Designing a minibinder against a flavodoxin-like domain

A phenylalanine, set in a loop among glycines and lysines, was the most distinctive residue of this site on a flavodoxin-like domain-containing protein from Halanaerobiales. The binder was a 74-residue, three-helix miniprotein. All structures and binding outcomes here were computed, and none came from an assay.

Target sequence: MQKILIIHSEEGNIEEIARGIAEGARKNGHQVDILSTRDRGRVVSFFPYDLILVGSPTRGIFKGKIGKDLPPYLRECKRTAGKTAMAFVTPRFFATTTALKKVMAELEKLGCFVKNFASLKNRGEAVRFGEKL

Starting binder: NELSAEERAELKELVKEQWRLELADDEDEDEELSEEEYDALVDAYIAYMKEEKGIYSYQEMVDHLRAEIAEMAQ

This is the structural model for those sequences.
């Protein structure tokens, strides 16, 4: 049993993916909290959690970008250094890999150890991914 | 459905515009592509629209890309 935090961008349909991951992880006996970047003004600490998942939609066609609100939200998070983390995105055109790398880089800037990553196109894939956590 | 030379050239200019918008504010080095590299992106876009979206119409491909450019520019 692990305590898991999922943070996702408010942009795009990444929330459905985050909820799918949580569904799968809870079936495996994990405790899961979900936060959206729309939840302004909250002090977020990574300290209570064993695993941090951070998700963004993939923006763009050819190169790729992540949700604009995600980096500033993450910079306000506390007690992030040394935490194990994972990145996830939705796939899009040819931009998926760059978007994943950008989420991973944001986590590395926080001092996290990025253990794994995923490209999850729908809720079903997200549930299966969560079941393996 | 093959594109005319004029249709392909228009699509290529849109591909260039989109690429340049995706580079904006990027922390990585800016990278201007060769004409051949842009041609490869055009080919990839056309194939993707046909295979993944079921879109074979030039006008639909252009409309979709113009919408992406407008969204990215915001």
């Amino acid at each position: 049993m692990q305590k898991i935090l999922i943070i996702h961008s408010e942009e795009g349909n990444i929330e459905e993916i985050a909820r799918g991951i949580a569904e799968g992880a809870r079936k495996n006996g994990h405790q899961v909290d979900i936060l959206s970047t729309r939840d302004r003004g909250r002090v977020v600490s990574f300290f209570p959690y064993d695993l941090i998942l951070v998700g963004s939609p993939t923006r763009g066609i050819f190169k790729g970008k992540i949700g604009k609100d995600l980096p500033p939200y993450l910079r306000e998070c506390k007690r992030t250094a040394g935490k194990t983390a994972m990145a996830f995105v939705t796939p899009r055109f040819f931009a998926t890999t760059t978007a994943l790398k950008k989420v991973m880089a944001e986590l590395e800037k926080l001092g996290c150890f990025v253990k794994n990553f995923a490209s999850l196109k729908n809720r079903g894939e997200a549930v299966r991914f969560g079941e393996k956590l | 459905n093959e594109l005319s030379a004029e249709e392909r050239a228009e699509l290529k200019e849109l591909v260039k515009e989109q690429w340049r918008l995706e580079l904006a504010d990027d922390e990585d080095e800016d990278e201007e592509l060769s004409e051949e590299e842009y041609d490869a992106l055009v080919d990839a876009y056309i194939a993707y629209m046909k295979e993944e979206k079921g879109i074979y119409s030039y006008q639909e491909m252009v409309d979709h890309l113009r919408a992406e450019i407008a969204e990215m520019a915001q």

That phenylalanine, target F62, initially touched binder V15, Q18, W19, E22, L41 and Y45. Helices 2 and 3 also met target F93 and F94, while the acidic loop after helix 1 faced target lysines. Each candidate added mutations to the current lead, at first the starting binder.

The E27→W and H64→N variant bound the target about equally, by prediction. Binder position 27 traded a salt bridge with target K109 for a glancing touch on R75, and position 64 left target F93. Neither original contact seemed essential, and the lead stayed.

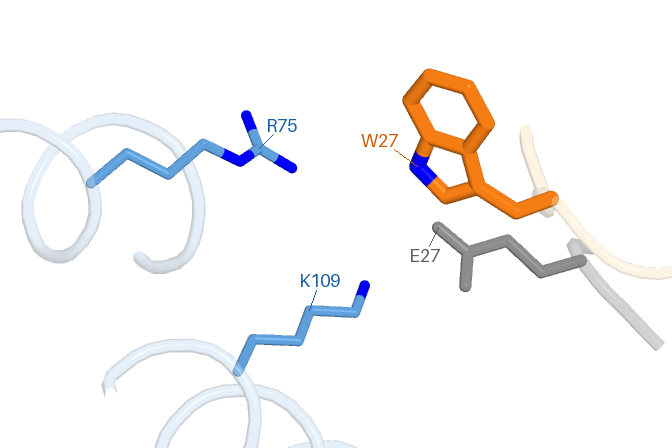
E27→W near target R75 and K109, with the old side chain gray, the new one orange and target residues blue. Each close-up shows one of several predicted models, with close polar atoms joined by dashes; some don't hold up in repeat predictions, and the text doesn't count them.

Together, E22→Y and L23→N pushed predicted binding sharply downward. In helix 1, E22 had hydrogen-bonded to the target backbone at I61, F62, K63 and G64, while L23 lay against K63. No reliable pose emerged. A carboxylate can gather several backbone NH groups, which tyrosine probably could not imitate.

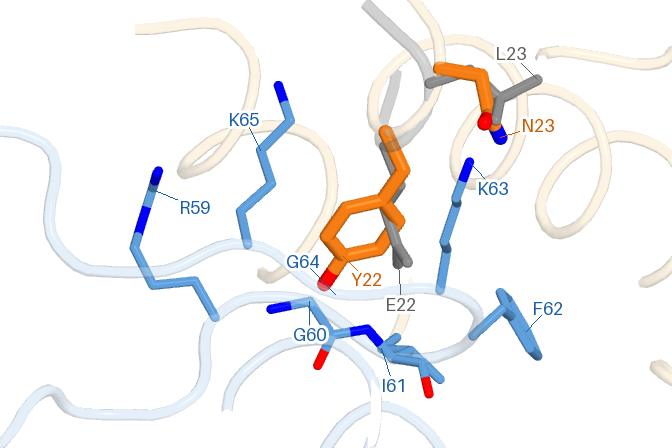
E22→Y and L23→N laid onto the earlier pose, beside target R59 through K65.

The computed outcome for Y48→K and R66→K was a gain. In helix 2, lysine rested on target F93 and F94 as tyrosine had, perhaps using its long hydrocarbon stem. Binder position 66 made no lasting contact either way. The contacts did not explain the gain, but both mutations were carried forward.

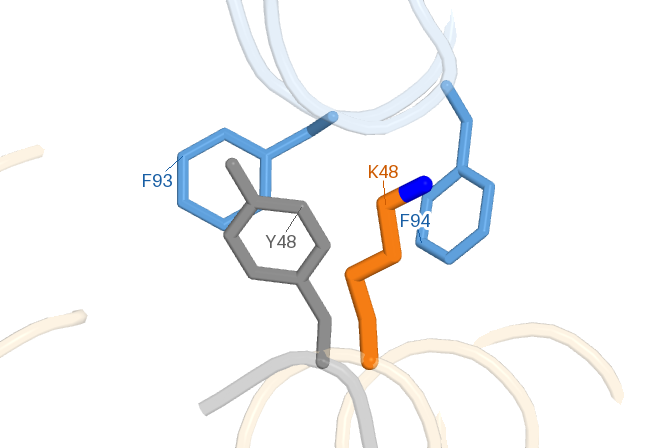
Y48→K beside target F93 and F94.

When Q18→D, L23→A and Y56→L were modeled, the complex was stabilized, and this became the current lead. D18 kept target F62 but released I61, A23 still touched K63, and position 56 stayed off the interface. Binder M49 now reached target F93, and binder L65 reached F62 as E22 stopped packing on it. Smaller helix 1 side chains may have let the other helices settle closer, though no mutation was isolated.

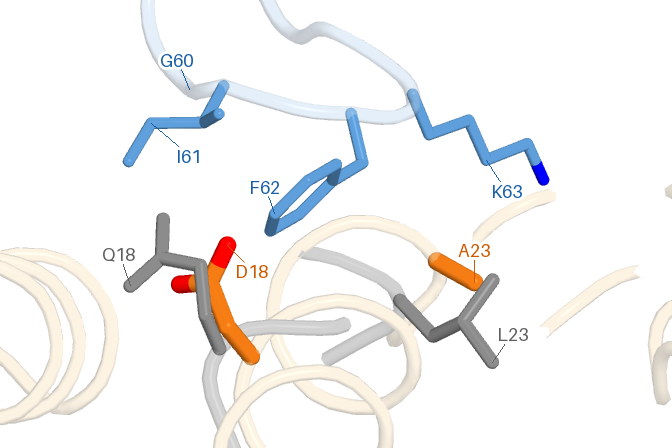
Q18→D and L23→A beside target G60 through K63.

The E27→D and Y45→R variant was predicted to bind far worse. E27 had only grazed target K109, whereas Y45 in helix 2 had covered I61 and F62. The complex could not be placed reliably. Since position 27 had tolerated tryptophan, a charge replacing an aromatic ring against those hydrophobic residues was the likelier cause.

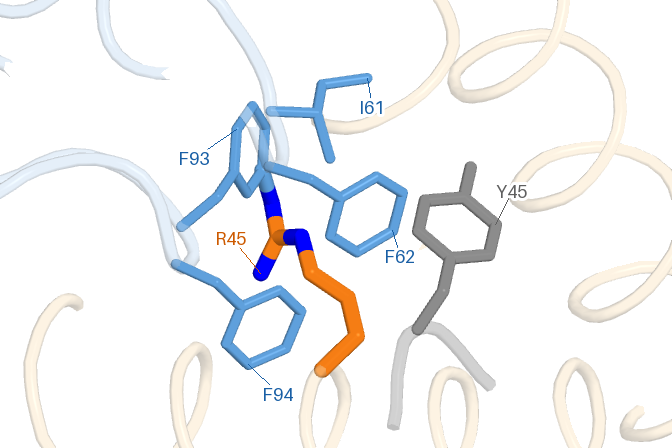
Y45→R among target I61, F62, F93 and F94.

V15→D, E22→N and A24→V drove modeled binding steeply downward. The binder docked differently: D15, replacing a valine that had touched target F62, took over backbone hydrogen bonds to I61 through K63. N22 moved to target R59, and V24 lay against R59 and K65 without the former backbone hydrogen bond. The target loop apparently drew in whichever carboxylate was available.

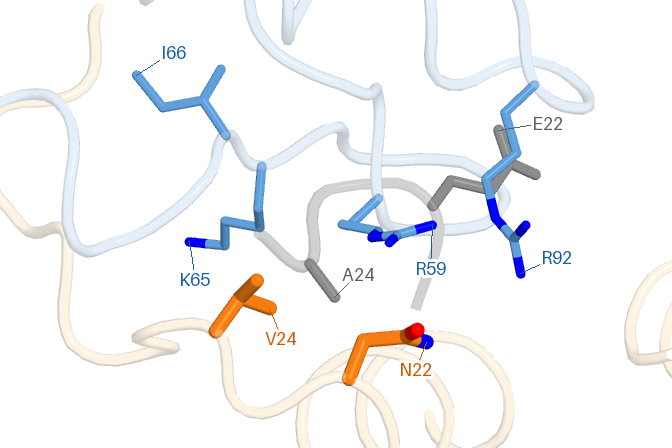
E22→N and A24→V near target R59, K65, I66 and R92, with the old binder laid onto the new pose.

For E22→D and E31→N, the predicted result was a large loss. D22 touched target K63 and K65 but made none of glutamate's backbone hydrogen bonds. A new hydrogen bond from N31 to target K63 and new salt bridges elsewhere did not compensate. Aspartate had the same charge but was one carbon shorter, suggesting that reach mattered.

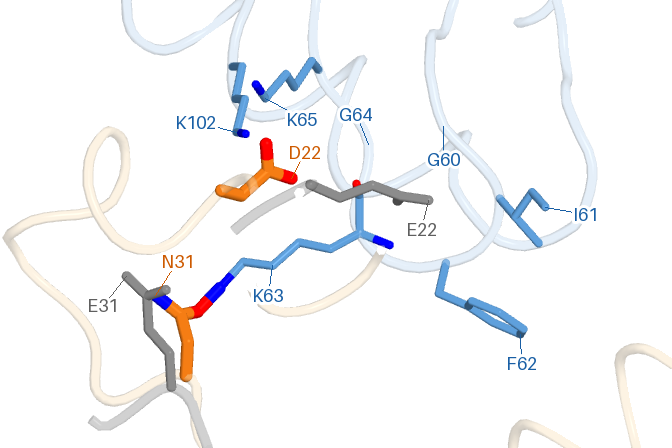
E22→D and E31→N near target G60 through K65 and K102.

With M49→I and L65→H, the modeled complex was severely destabilized and had no dependable pose. Binder M49 had touched target F93, and binder L65, in helix 3, had touched F62. A branched isoleucine or a more polar histidine could each have disturbed this hydrophobic packing.

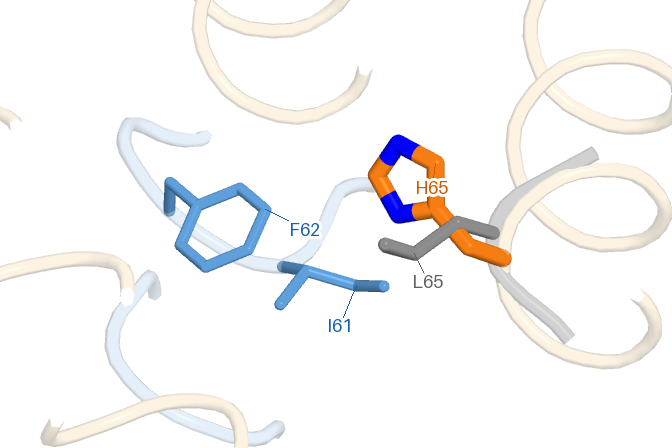
L65→H laid onto the earlier pose, beside target I61 and F62.

The A24→E, D26→P and K48→V variant bound worse in the prediction. E24 lost the backbone hydrogen bond to target K65, and P26 gave up salt bridges to K63 and K102, although binder D28 and D25 picked these up. V48 still met target F93 and F94. Binder E27 also approached target E106, so charge repulsion may have contributed.

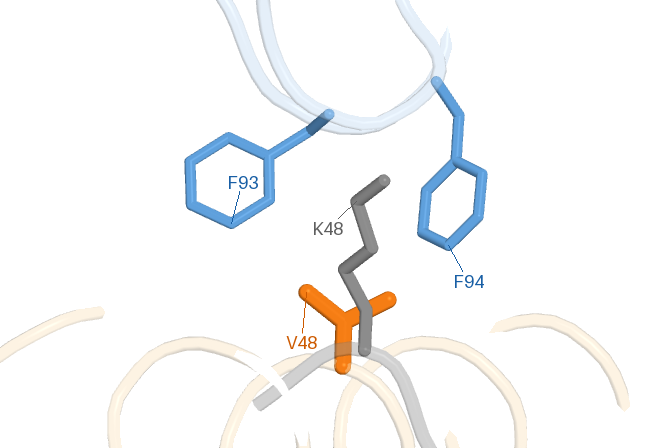
K48→V beside target F93 and F94.

D18→Y and L41→F sent expected binding far downward. Y18 spread from target F62 onto G60 and I61, and F41 in helix 2 kept leucine's contact with F62. However, binder A23 lost target K63, and binder L65 lost F62. The bulky tyrosine may have wedged the helices away, so touching more residues need not mean fitting better.

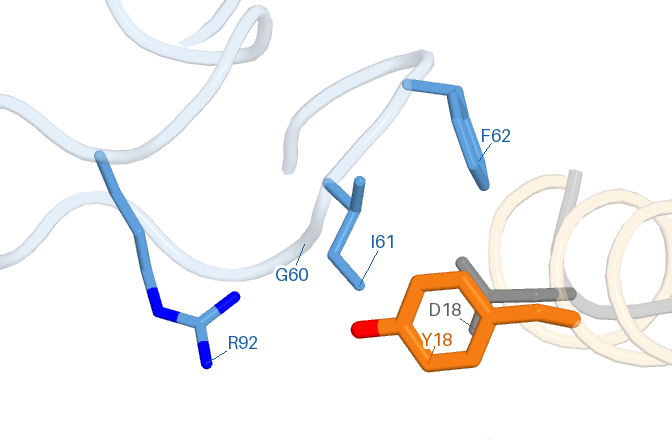
D18→Y near target G60, I61, F62 and R92.

Against the current lead, A24→Q and L41→W came out as a predicted gain, and both were kept. Q24 retained the backbone hydrogen bond to target K65, while W41 touched both F62 and F94, where leucine had reached only F62. Binder D28 gained a salt bridge to target K63, and L21 lost its backbone bond to K65. The broad indole ring spanning two target loops was a plausible, though unisolated, cause.

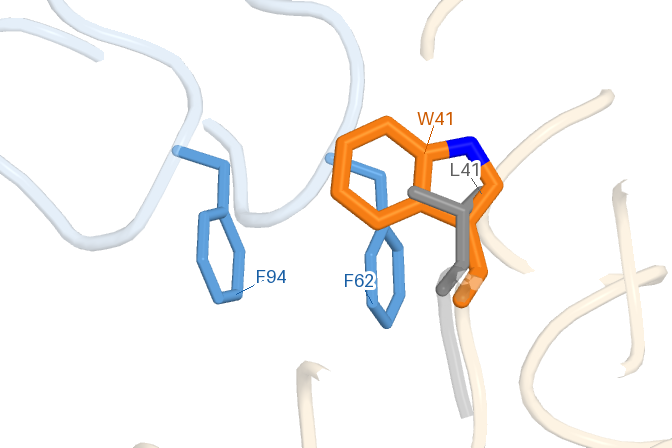
L41→W beside target F62 and F94.

Modeling E22→L, M49→L and H64→M greatly destabilized the complex, leaving no trustworthy pose. Binder M49 had contacted target F93, and H64 both I61 and F93. Leucine's side chain could not form any of E22's hydrogen bonds, which was probably damaging whatever the other mutations did.

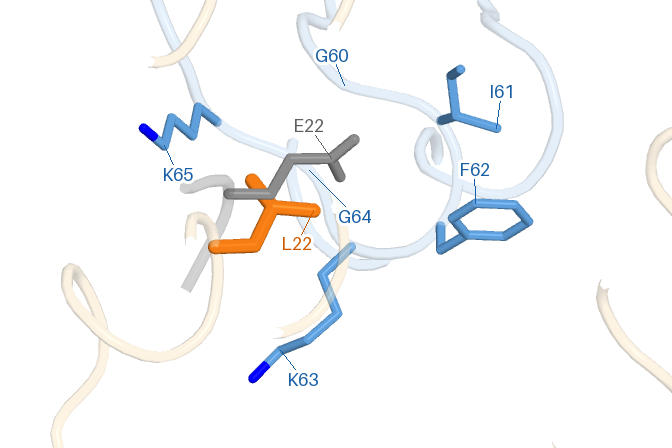
E22→L beside target G60 through K65.

The L21→V and K48→A variant was expected to bind much worse. Position 21 still only brushed target K65, and A48 still touched F93 and F94, but Q24's backbone bond and D28's salt bridge disappeared. Alanine may have covered the rings too thinly, or valine, a poor helix former, may have unsettled the adjoining binder loop.

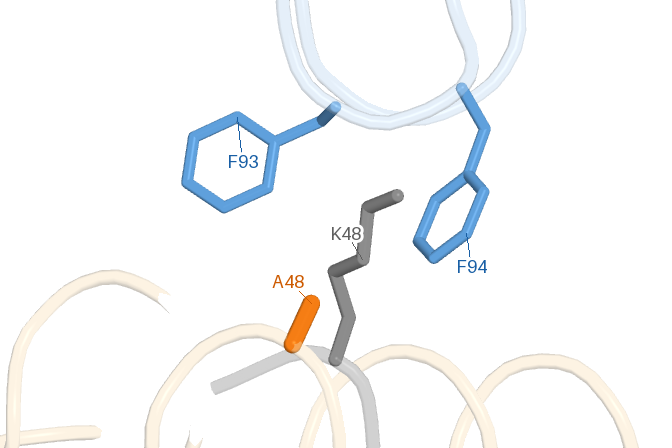
K48→A beside target F93 and F94.

Q24→R and K53→R moved predicted binding essentially nowhere, and the lead stayed. R24 preserved the bond to target K65, which used the binder's backbone and so could survive a side-chain change. Position 53 remained at the fringe of target F93.

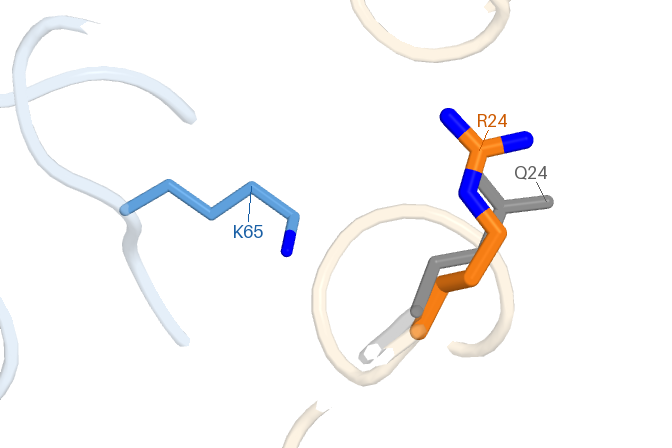
Q24→R beside target K65.

The modeled outcome for Q24→N and D28→V was a loss. N24 hydrogen-bonded to target K65 through its side chain instead of its backbone, and V28 abandoned the salt bridge to K63. Binder L21 and D25 gained bonds to target K65, but these apparently did not offset removing an acid near the lysines.

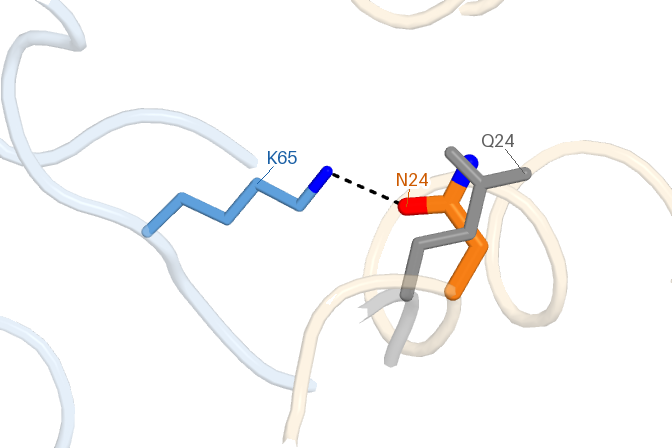
Q24→N beside target K65.

When L21→F and A44→L were modeled, the complex was strongly destabilized. F21 gained a backbone bond to target K65 and L44 stayed on F94, but the pose shifted. Binder E22 lost its hold on target G60 and I61, while D18 bonded to the backbone of I61 and F62. The added bulk probably displaced helix 1.

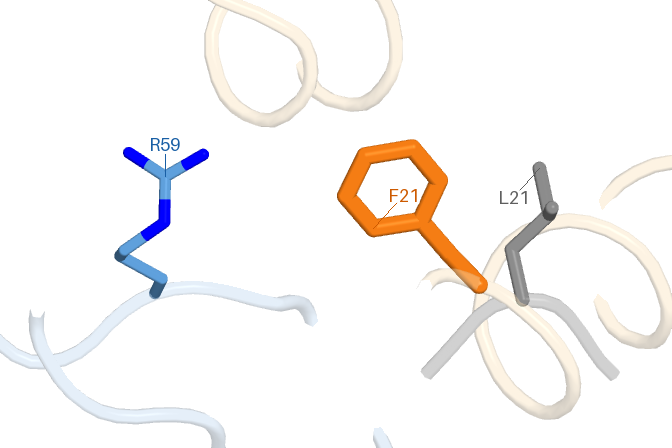
L21→F near target R59.

The D26→I and D28→G variant was predicted to bind worse. D26 had paired with target K63 and K102, and D28 with K63, but neither replacement held a contact. Small additions elsewhere seemingly could not make up for the lost charge pairing.

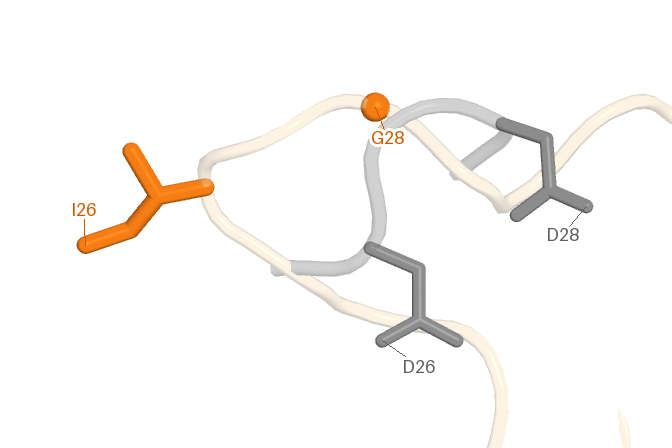
D26→I and D28→G, with the old binder laid onto the new pose and no target residue close enough to draw.

The best design overall carried Q18→D, L23→A, A24→Q, L41→W, Y48→K, Y56→L and R66→K. It was predicted to bind far better than the start, with a confidently modeled interface.

Final binder: NELSAEERAELKELVKEDWRLEAQDDEDEDEELSEEEYDAWVDAYIAKMKEEKGILSYQEMVDHLKAEIAEMAQ

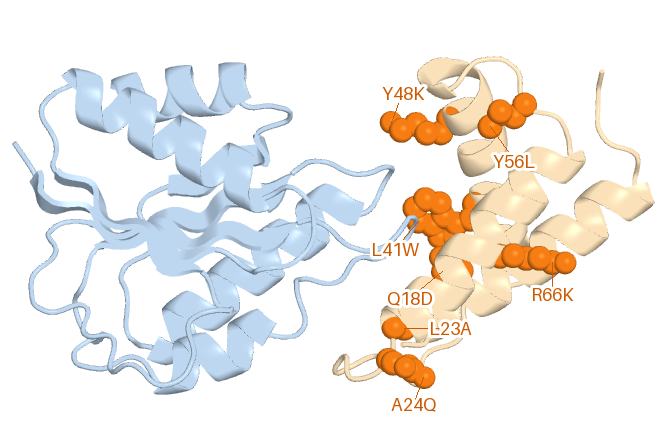
The final complex, with the target pale blue, the binder pale orange and side chains that differ from the start as orange spheres.

The predictions favored, above all, a glutamate at binder position 22 to hydrogen-bond with the target backbone from I61 to G64. Every candidate that replaced it fared far worse, though each carried other mutations. Around target F62, they favored hydrophobic cover from binder V15, W19, W41, Y45 and L65, with compact residues at 18 and 23. Against target F93 and F94, they favored a small A44 and the long, flexible K48 and M49. In the binder loop, acids at 26 and 28 suited target K63 and K102, and position 24 offered its backbone to K65, accepting glutamine or arginine. The changes to avoid, as far as these combined mutations could show, were bulk at 18, 21 or 44, charged or polar replacements at 15, 45 or 65, a short side chain at 48, and removal of the loop's acids at 26 and 28.